Substitutions in a nanobody against a Caldithrix response regulator

The target is a response regulator from Caldithrix sp., possibly a single domain of it.

Target sequence: MSTHKVLIVEDDDAFLPLIKLALRDFDFDIDVANGGNSALGKISENEYELVISDYRLPEVHGLDILKAAKQRNQECKAVLITAANADMLNTELENINLLGFIQKPLSPMELRRLVSIAF

Starting nanobody binder, numbered sequentially rather than by an antibody scheme: EVQLVESGGGLVQAGGSLRLSCAASGFTFSINNLYWYRQAPGKEREWVAAIDSDDFIMYADSVKGRFTISRDNSKNTVYLQMNSLKPEDTAVYYCNVGLLVPRLFYQNYWGQGTQVTVSS

Computed backbone of the complex, before any changes:
Amino acid sequence: MSTHKVLIVEDDDAFLPLIKLALRDFDFDIDVANGGNSALGKISENEYELVISDYRLPEVHGLDILKAAKQRNQECKAVLITAANADMLNTELENINLLGFIQKPLSPMELRRLVSIAF
Amino acid sequence: EVQLVESGGGLVQAGGSLRLSCAASGFTFSINNLYWYRQAPGKEREWVAAIDSDDFIMYADSVKGRFTISRDNSKNTVYLQMNSLKPEDTAVYYCNVGLLVPRLFYQNYWGQGTQVTVSS
Repeated sequence: MSTHKVLIVEDDDAFLPLIKLALRDFDFDIDVANGGNSALGKISENEYELVISDYRLPEVHGLDILKAAKQRNQECKAVLITAANADMLNTELENINLLGFIQKPLSPMELRRLVSIAF
Repeated sequence: EVQLVESGGGLVQAGGSLRLSCAASGFTFSINNLYWYRQAPGKEREWVAAIDSDDFIMYADSVKGRFTISRDNSKNTVYLQMNSLKPEDTAVYYCNVGLLVPRLFYQNYWGQGTQVTVSS
């Protein structure tokens, strides 16, 4: 039995119910981290196939979390969630398997669409 | 050039109904997902309903069973039928599309909104 392990990283719980709604039909084992340090702790103990993270977190940048997850699992894929417009994406993304950026406020259907491409 | 124009808002008594419309232009309507959001005074904008290009539909739990989203590709229009309205449904309702721009970014585009006020 192949269950895909997923990490959700967000700092304010505002979008967690919407993310779970988007993922409800997938065979996922979901861990939740409420901040960057908590996320890094979970990554040190687990391999994840998908990370869904805020782009900016108070403790750790979302990209650093994704790089850590990919170092643990080379095939780990990512979705980044941001309040920013696209013109703020002047960031090197070479070392992550990005499915996409979703601009806040989150639509469960857009997240579901991105995840379905890979799973 | 993306334009979304909502209409159909107004004042209604609790238990009543309203139908919102959103006329869209400046993008290929038939292949994109369409959304309704709302924003109550002092609250953040929240997702209400979605419909994809194949008529797959999702609703927020707070409106499921009371609201119905639909689309008419021939008129480039998305609708929200709102029944059994409650005072907590009072908000500005926004039509939304997320369009892919470079770097795998799904960026939101919004109408100006239409006010719905539900009195008790």

All structures and changes in binding described here are predictions, not measurements.

The first mutant carries serine in place of Asn33 in CDR1, and computationally it binds more favorably than the starting sequence. Both side chains rest against the target's Met109. The gains come elsewhere, as the binder's Tyr35 forms a hydrogen bond to the backbone of that methionine and its Tyr37 forms one to the target's Ser107. The smaller serine may let these neighbors settle closer. This mutant becomes the parent sequence, the one on which further substitutions are made and judged.

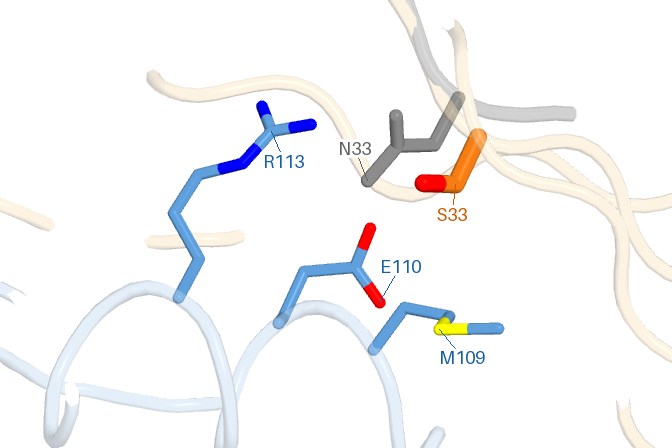
Serine in place of Asn33, near the target's Met109, Glu110 and Arg113, with the old side chain gray, the new one orange and target residues blue. In every panel, a dashed line is a polar contact in that particular model; the description keeps to bonds found in a majority of the models.

With valine in place of Ile57 in CDR2, the binder is expected to grip the target about as tightly as the parent sequence does. Either residue only grazes the target's Met109. The binder's Phe56 loses contact with the target's Arg112, and its Arg103 loses a hydrogen bond to the target's Leu89 backbone, at no evident cost. Ile57 stays.

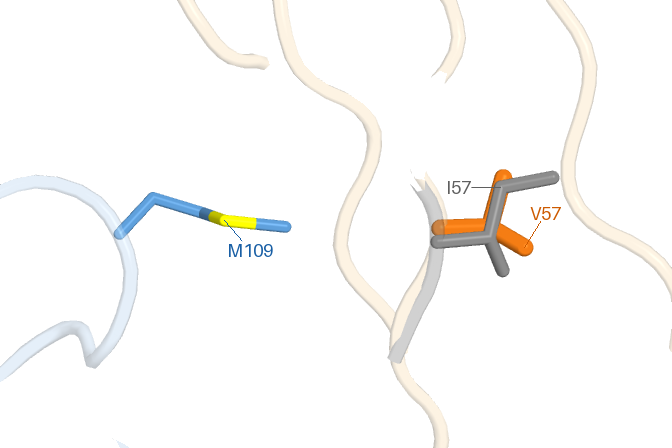
Valine in place of Ile57, with the target's Met109.

Tyrosine in place of Phe105 in CDR3 is predicted to make the binder less potent. The ring still sits among the target's Thr82, Asn85, Ala86, Leu89, Phe101 and Gln103, and even gains a hydrogen bond to the Ala84 backbone. Arg103 of the binder again loses its bond, but that was harmless before. Perhaps burying a hydroxyl in this partly hydrophobic pocket costs more than the new bond repays. Phe105 is kept.

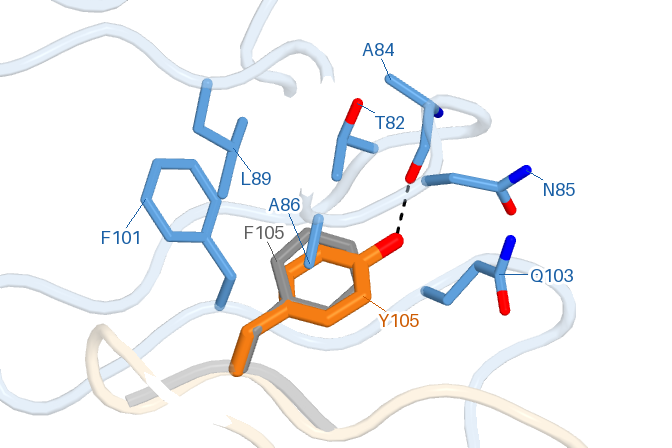
Tyrosine in place of Phe105, among target residues including Ala84, Leu89 and Phe101.

The next mutant combines lysine in place of Tyr35 (CDR1), leucine in place of Met58 (CDR2) and isoleucine in place of Leu104 (CDR3). The predicted effect on affinity is beneficial. Lys35 gives up the tyrosine's contacts with the target's Met109 but pairs with its Glu110 through a salt bridge instead of a hydrogen bond. Leu58 keeps the target's Leu21, Pro108 and Met109 while losing Arg112. Ile104 retains a backbone hydrogen bond with the target's Phe101 and adds packing against that residue, Leu93, Leu98 and Gly100. Charge pairing and fuller hydrophobic contact could both help, though no single substitution can be credited. All three enter the parent sequence.

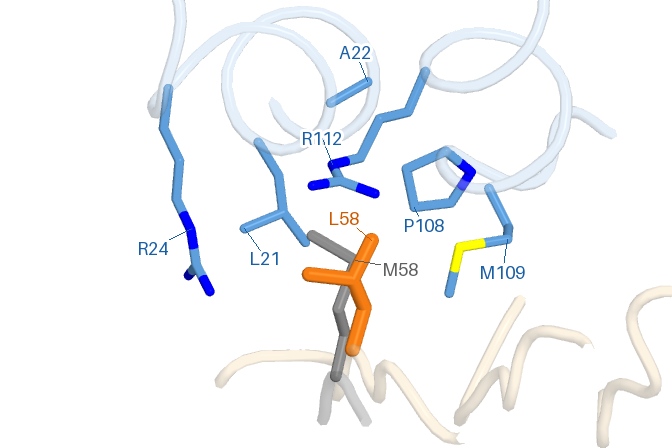
Leucine in place of Met58, near the target's Leu21, Pro108, Met109 and Arg112.

In the computation, the binder with phenylalanine in place of Tyr59 in CDR2 binds comparably to the parent sequence. Both rings merely brush the target's Leu21, so the hydroxyl seems to contribute little. The substitution is not adopted.

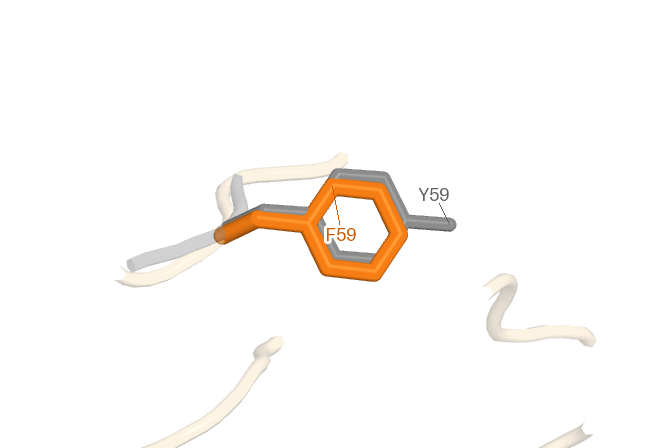
Phenylalanine in place of Tyr59, with no target residue close enough to draw.

Once tyrosine is put in place of Ile51 in CDR2, the modelled grip is looser than that of the parent sequence. Isoleucine has only marginal contact with the target's Met109, and tyrosine has no steady target contact. So small a loss hardly explains the result; the bulky ring may instead disturb the nanobody's own packing. Ile51 remains.

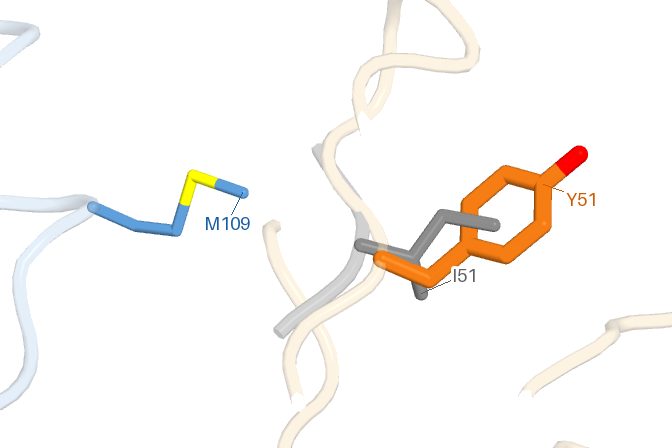
Tyrosine in place of Ile51, with the target's Met109.

Together, asparagine in place of Ser33, glutamate in place of Asp52 (CDR2) and proline in place of Leu58 are expected to leave the binder far less potent. In the current parent sequence Ser33 hydrogen bonds to the target's Arg113, and asparagine loses that bond. Glu52 preserves the aspartate's salt bridge to the same arginine. Pro58 reaches the target's Met109 but no longer Leu21 or Pro108, and the binder's Tyr37 and Trp47 lose contacts with the target's Ser107. The first mutant already argues against Asn33, and proline may distort the backbone, but their shares are unknown. None is kept.

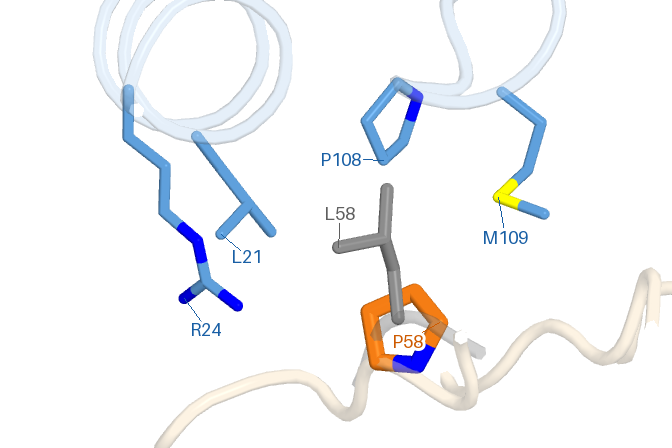
Proline in place of Leu58, near the target's Leu21, Pro108 and Met109.

For arginine in place of Lys35, the computed effect on affinity is strongly detrimental. The salt bridge to the target's Glu110 survives, but close packing against that glutamate goes, and the binder's Tyr106 loses touch with the target's Ile102. These modest changes do not fully explain the drop. The broad guanidinium group may fit poorly where a slender lysine fits well, so equal charge does not make two residues interchangeable. Lys35 stays.

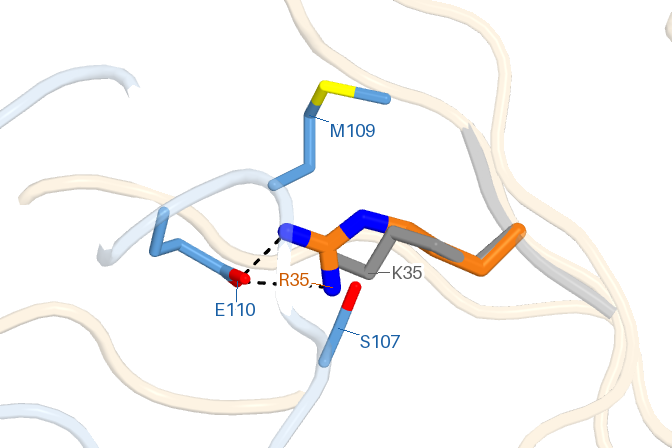
Arginine in place of Lys35, beside the target's Ser107, Met109 and Glu110.

Computationally, the mutant carrying methionine in place of Leu58, leucine in place of Ile104 and tryptophan in place of Asn108 (CDR3) binds far less favorably than the parent sequence. Met58 loses the target's Leu21, and Leu104 keeps its backbone bond but packs only against the target's Leu98. Trp108 lies across the target's Gln103, Lys104, Pro105 and Glu110 and hydrogen bonds to that glutamate, but forfeits the asparagine's bonds to Gln103 and Lys104. The whole binder shifts, perhaps to accommodate the large ring, although the two reversions may also contribute. The parent sequence stands.

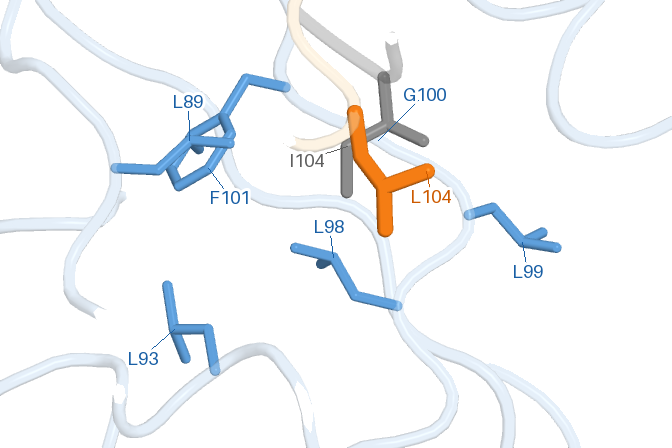
Leucine in place of Ile104, near the target's Leu93, Leu98, Gly100 and Phe101.

With tryptophan in place of Ile31 in CDR1, the binder should, by prediction, hold the target about as tightly as the parent sequence does. This position hydrogen bonds to the target's Arg113 through its backbone, which tryptophan does equally well. Ile31 is retained.

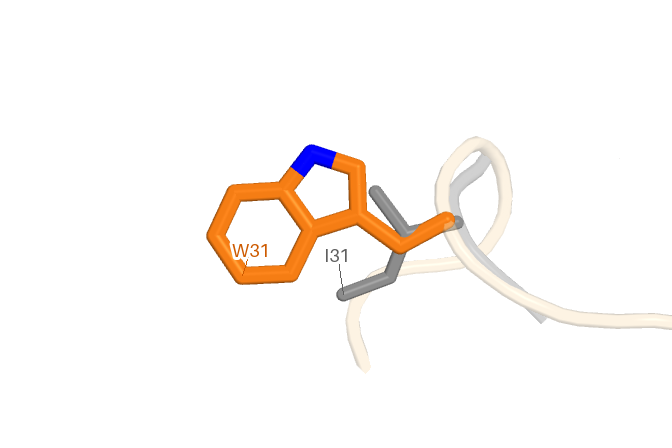
Tryptophan in place of Ile31, with no target residue near enough to show.

Valine in place of Ile31, aspartate in place of Phe105 and leucine in place of Tyr106 (CDR3) are together predicted to render the binder much less potent. No reliable bound structure emerges, so only the old contacts offer clues. Phe105 fills its pocket, while Tyr106 forms backbone hydrogen bonds with the target's Phe101 and Gln103 and rests against Ile102, Glu110 and Leu114. Removing both rings and bringing a charge to the pocket is a likelier cause than the change at tolerant position 31. The mutant is dropped.

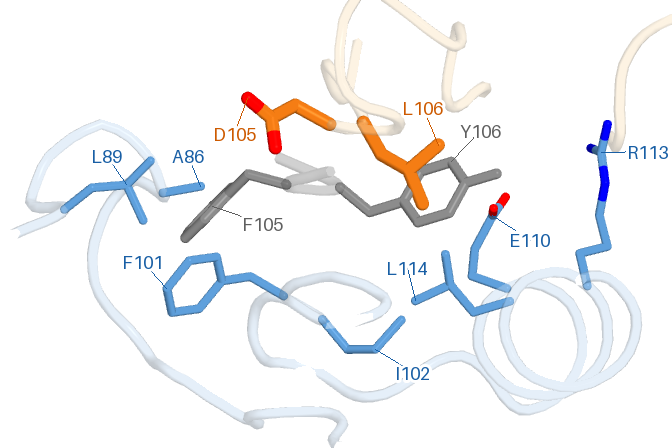
Aspartate in place of Phe105 and leucine in place of Tyr106, with target residues including Leu89, Phe101, Ile102 and Leu114.

Lysine in place of Asp52 has a severely detrimental predicted effect on affinity, and this mutant cannot be placed on the target with confidence. Asp52 lies against the target's Met109 and forms a salt bridge with its Arg113. Reversing the charge presumably turns that attraction into repulsion. Asp52 is kept.

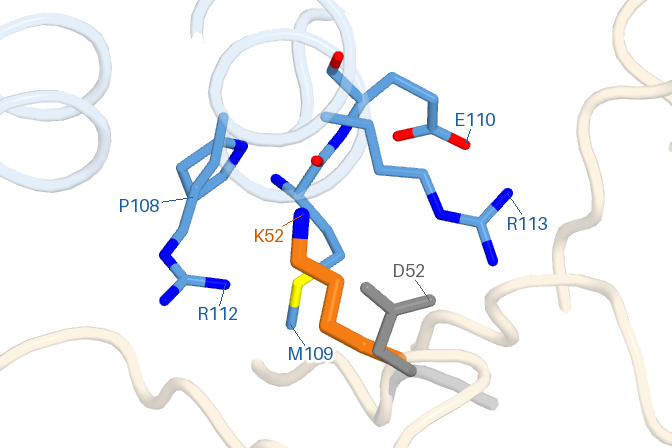
Lysine in place of Asp52, laid onto the parent sequence's pose near the target's Met109, Arg112 and Arg113.

In the computation, the binder with serine in place of Asp52, asparagine in place of Tyr106 and aspartate in place of Asn108 binds far less favorably than the parent sequence, with no dependable binding arrangement. Serine cannot form the salt bridge to the target's Arg113, asparagine lacks the tyrosine's ring, and an aspartate side chain cannot donate hydrogen bonds to the target's backbone. Any of these could matter, and none is carried forward.

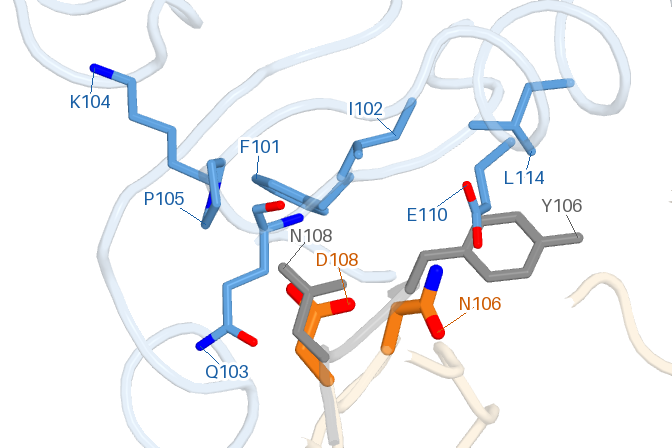
Asparagine in place of Tyr106 and aspartate in place of Asn108, laid onto the parent sequence's pose near the target's Gln103, Lys104, Glu110 and Leu114.

Once histidine is put in place of Ile31, the expected grip is about the same as that of the parent sequence. As with tryptophan, the backbone bond to the target's Arg113 persists, suggesting that the side chain matters little. Ile31 again stays.

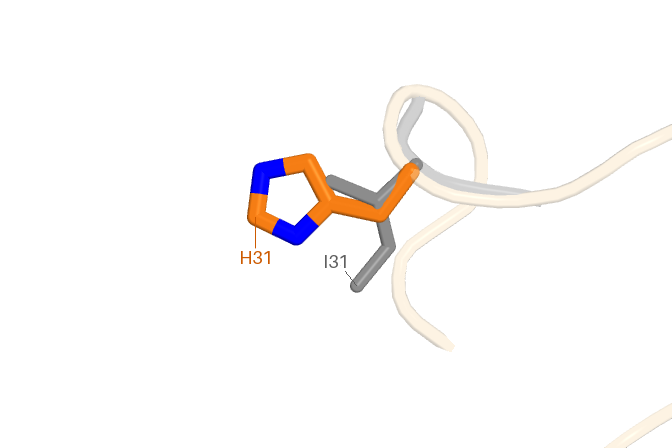
Histidine in place of Ile31, with no target residue within drawing range.

On its own, asparagine in place of Tyr106 is predicted to make the binder less potent. It keeps contact with the target's Glu110 but loses Ile102, Leu114 and the backbone bonds with Phe101 and Gln103. The binder's neighboring Ile104 also loses some packing. The ring probably holds this stretch of CDR3 against the target's strand, which shows how backbone bonds can depend on a side chain. Tyr106 remains.

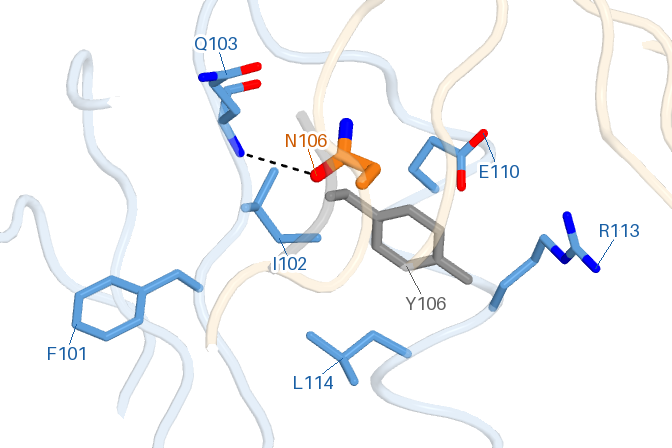
Asparagine in place of Tyr106, near the target's Phe101, Ile102, Gln103, Glu110 and Leu114.

For arginine in place of Pro102 in CDR3, the modelled effect on affinity is beneficial. Proline only skims the target's Ala86 and Leu93, whereas arginine lies along Leu89 and forms a salt bridge with Glu94. The binder's Ile104 trades the target's Leu98 and Gly100 for Leu89 and Glu94, and its Phe105 gains the target's Met88. A long side chain with a charged tip seems to suit a hydrophobic patch bordered by an acid. Arg102 joins the parent sequence.

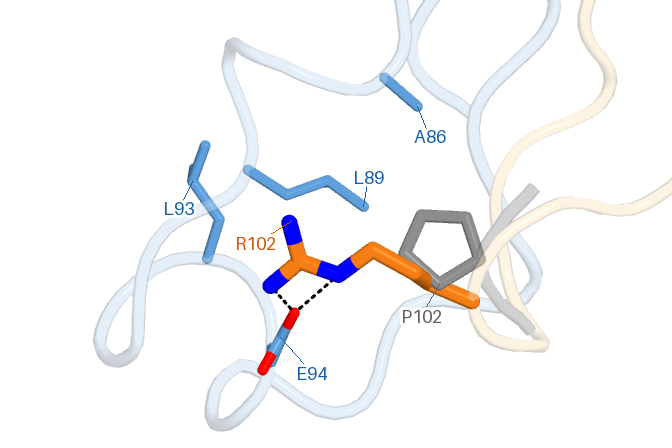
Arginine in place of Pro102, with the target's Ala86, Leu89, Leu93 and Glu94.

Computationally, the mutant with leucine in place of Ile31, tyrosine in place of Asn32 (CDR1) and serine in place of Val101 (CDR3) binds much less favorably than the parent sequence. Positions 31 and 32 leave the target's Arg113 and only graze its Asn85, and the binder's Ser33 also loses its bond to that arginine. Ser101 lacks the valine's contact with the target's Ala86, while the binder's Ile104 loses the target's Leu89 and Glu94. Both loops appear displaced, though the responsible substitution is not isolated. All three are discarded.

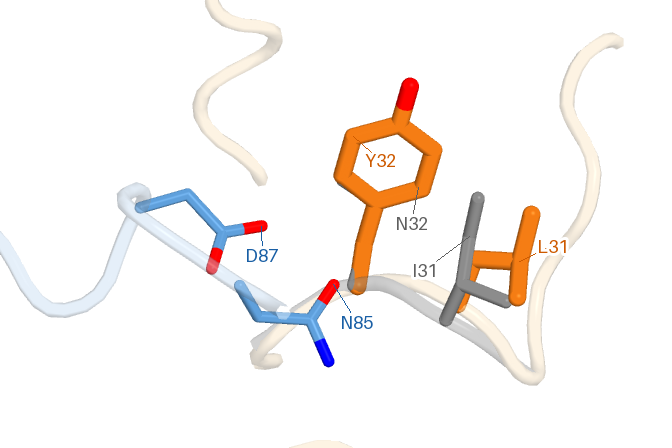
Leucine in place of Ile31 and tyrosine in place of Asn32, with the old binder laid onto the new pose near the target's Asn85 and Asp87.

With asparagine in place of Ser53 (CDR2), lysine in place of Gly98 (CDR3) and threonine in place of Arg102, the binder is expected to grip far more loosely than the parent sequence, and no trustworthy complex is obtained. Ser53 and Gly98 sit just within reach of the target's Arg113 and Glu110, respectively. Threonine cannot keep the salt bridge to the target's Glu94, but the design with Pro102 docked without it. Crowding by the larger residues, especially lysine, may therefore contribute. The parent sequence is unchanged.

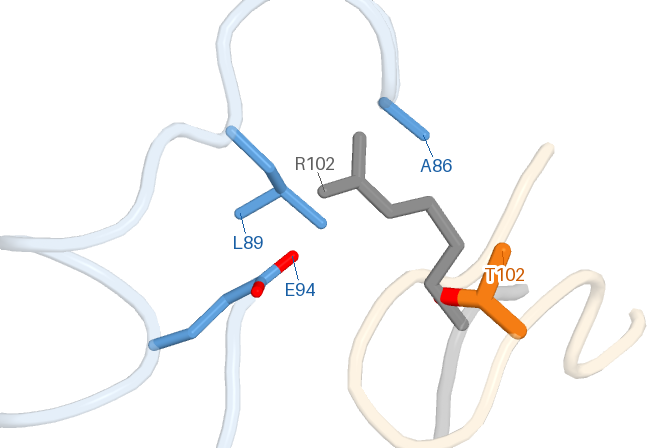
Threonine in place of Arg102, laid onto the parent sequence's pose near the target's Ala86, Leu89 and Glu94.

The best design overall carries Ser33, Lys35, Leu58, Arg102 and Ile104. It has a confidently modelled interface and is predicted to bind far better than the starting nanobody.

Final sequence: EVQLVESGGGLVQAGGSLRLSCAASGFTFSINSLKWYRQAPGKEREWVAAIDSDDFILYADSVKGRFTISRDNSKNTVYLQMNSLKPEDTAVYYCNVGLLVRRIFYQNYWGQGTQVTVSS

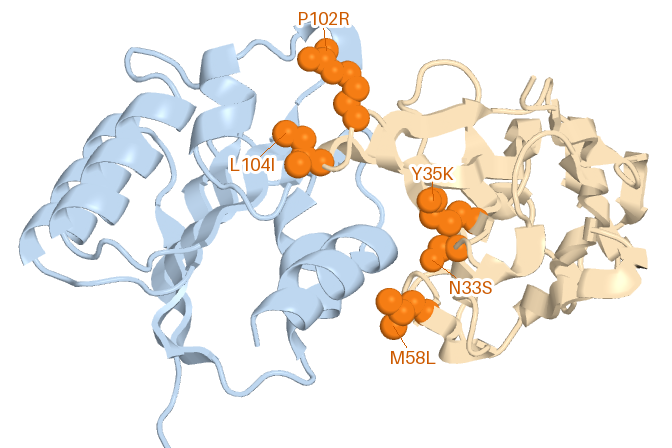
The final complex, with the target pale blue, the binder pale orange and the side chains that differ from the start as orange spheres.

Against this target, the predictions favor a CDR3 that pairs its backbone with the target's strand at Phe101 and Gln103. On the binder, that means phenylalanine at 105 for the pocket and tyrosine at 106 reaching the target's Leu114, with hydrophobic Ile104 and hydrogen-bonding Asn108 alongside. Around the target's Leu21, Pro108 and Met109, the favored designs supply hydrophobic cover from Trp47, Phe56 and Leu58, with a small serine at 33. Three charge pairs complete the interface: the binder's Lys35 with the target's Glu110, Asp52 with Arg113, and Arg102 with Glu94.

The predictions disfavor tyrosine at binder positions 51 and 105, arginine at 35, lysine at 52 and asparagine at 106. Proline at 58, tryptophan at 108 and lysine at 98 are suspect, though tested only in combination. Positions 31, 57 and 59 tolerate the single substitutions tried but offer no predicted gain.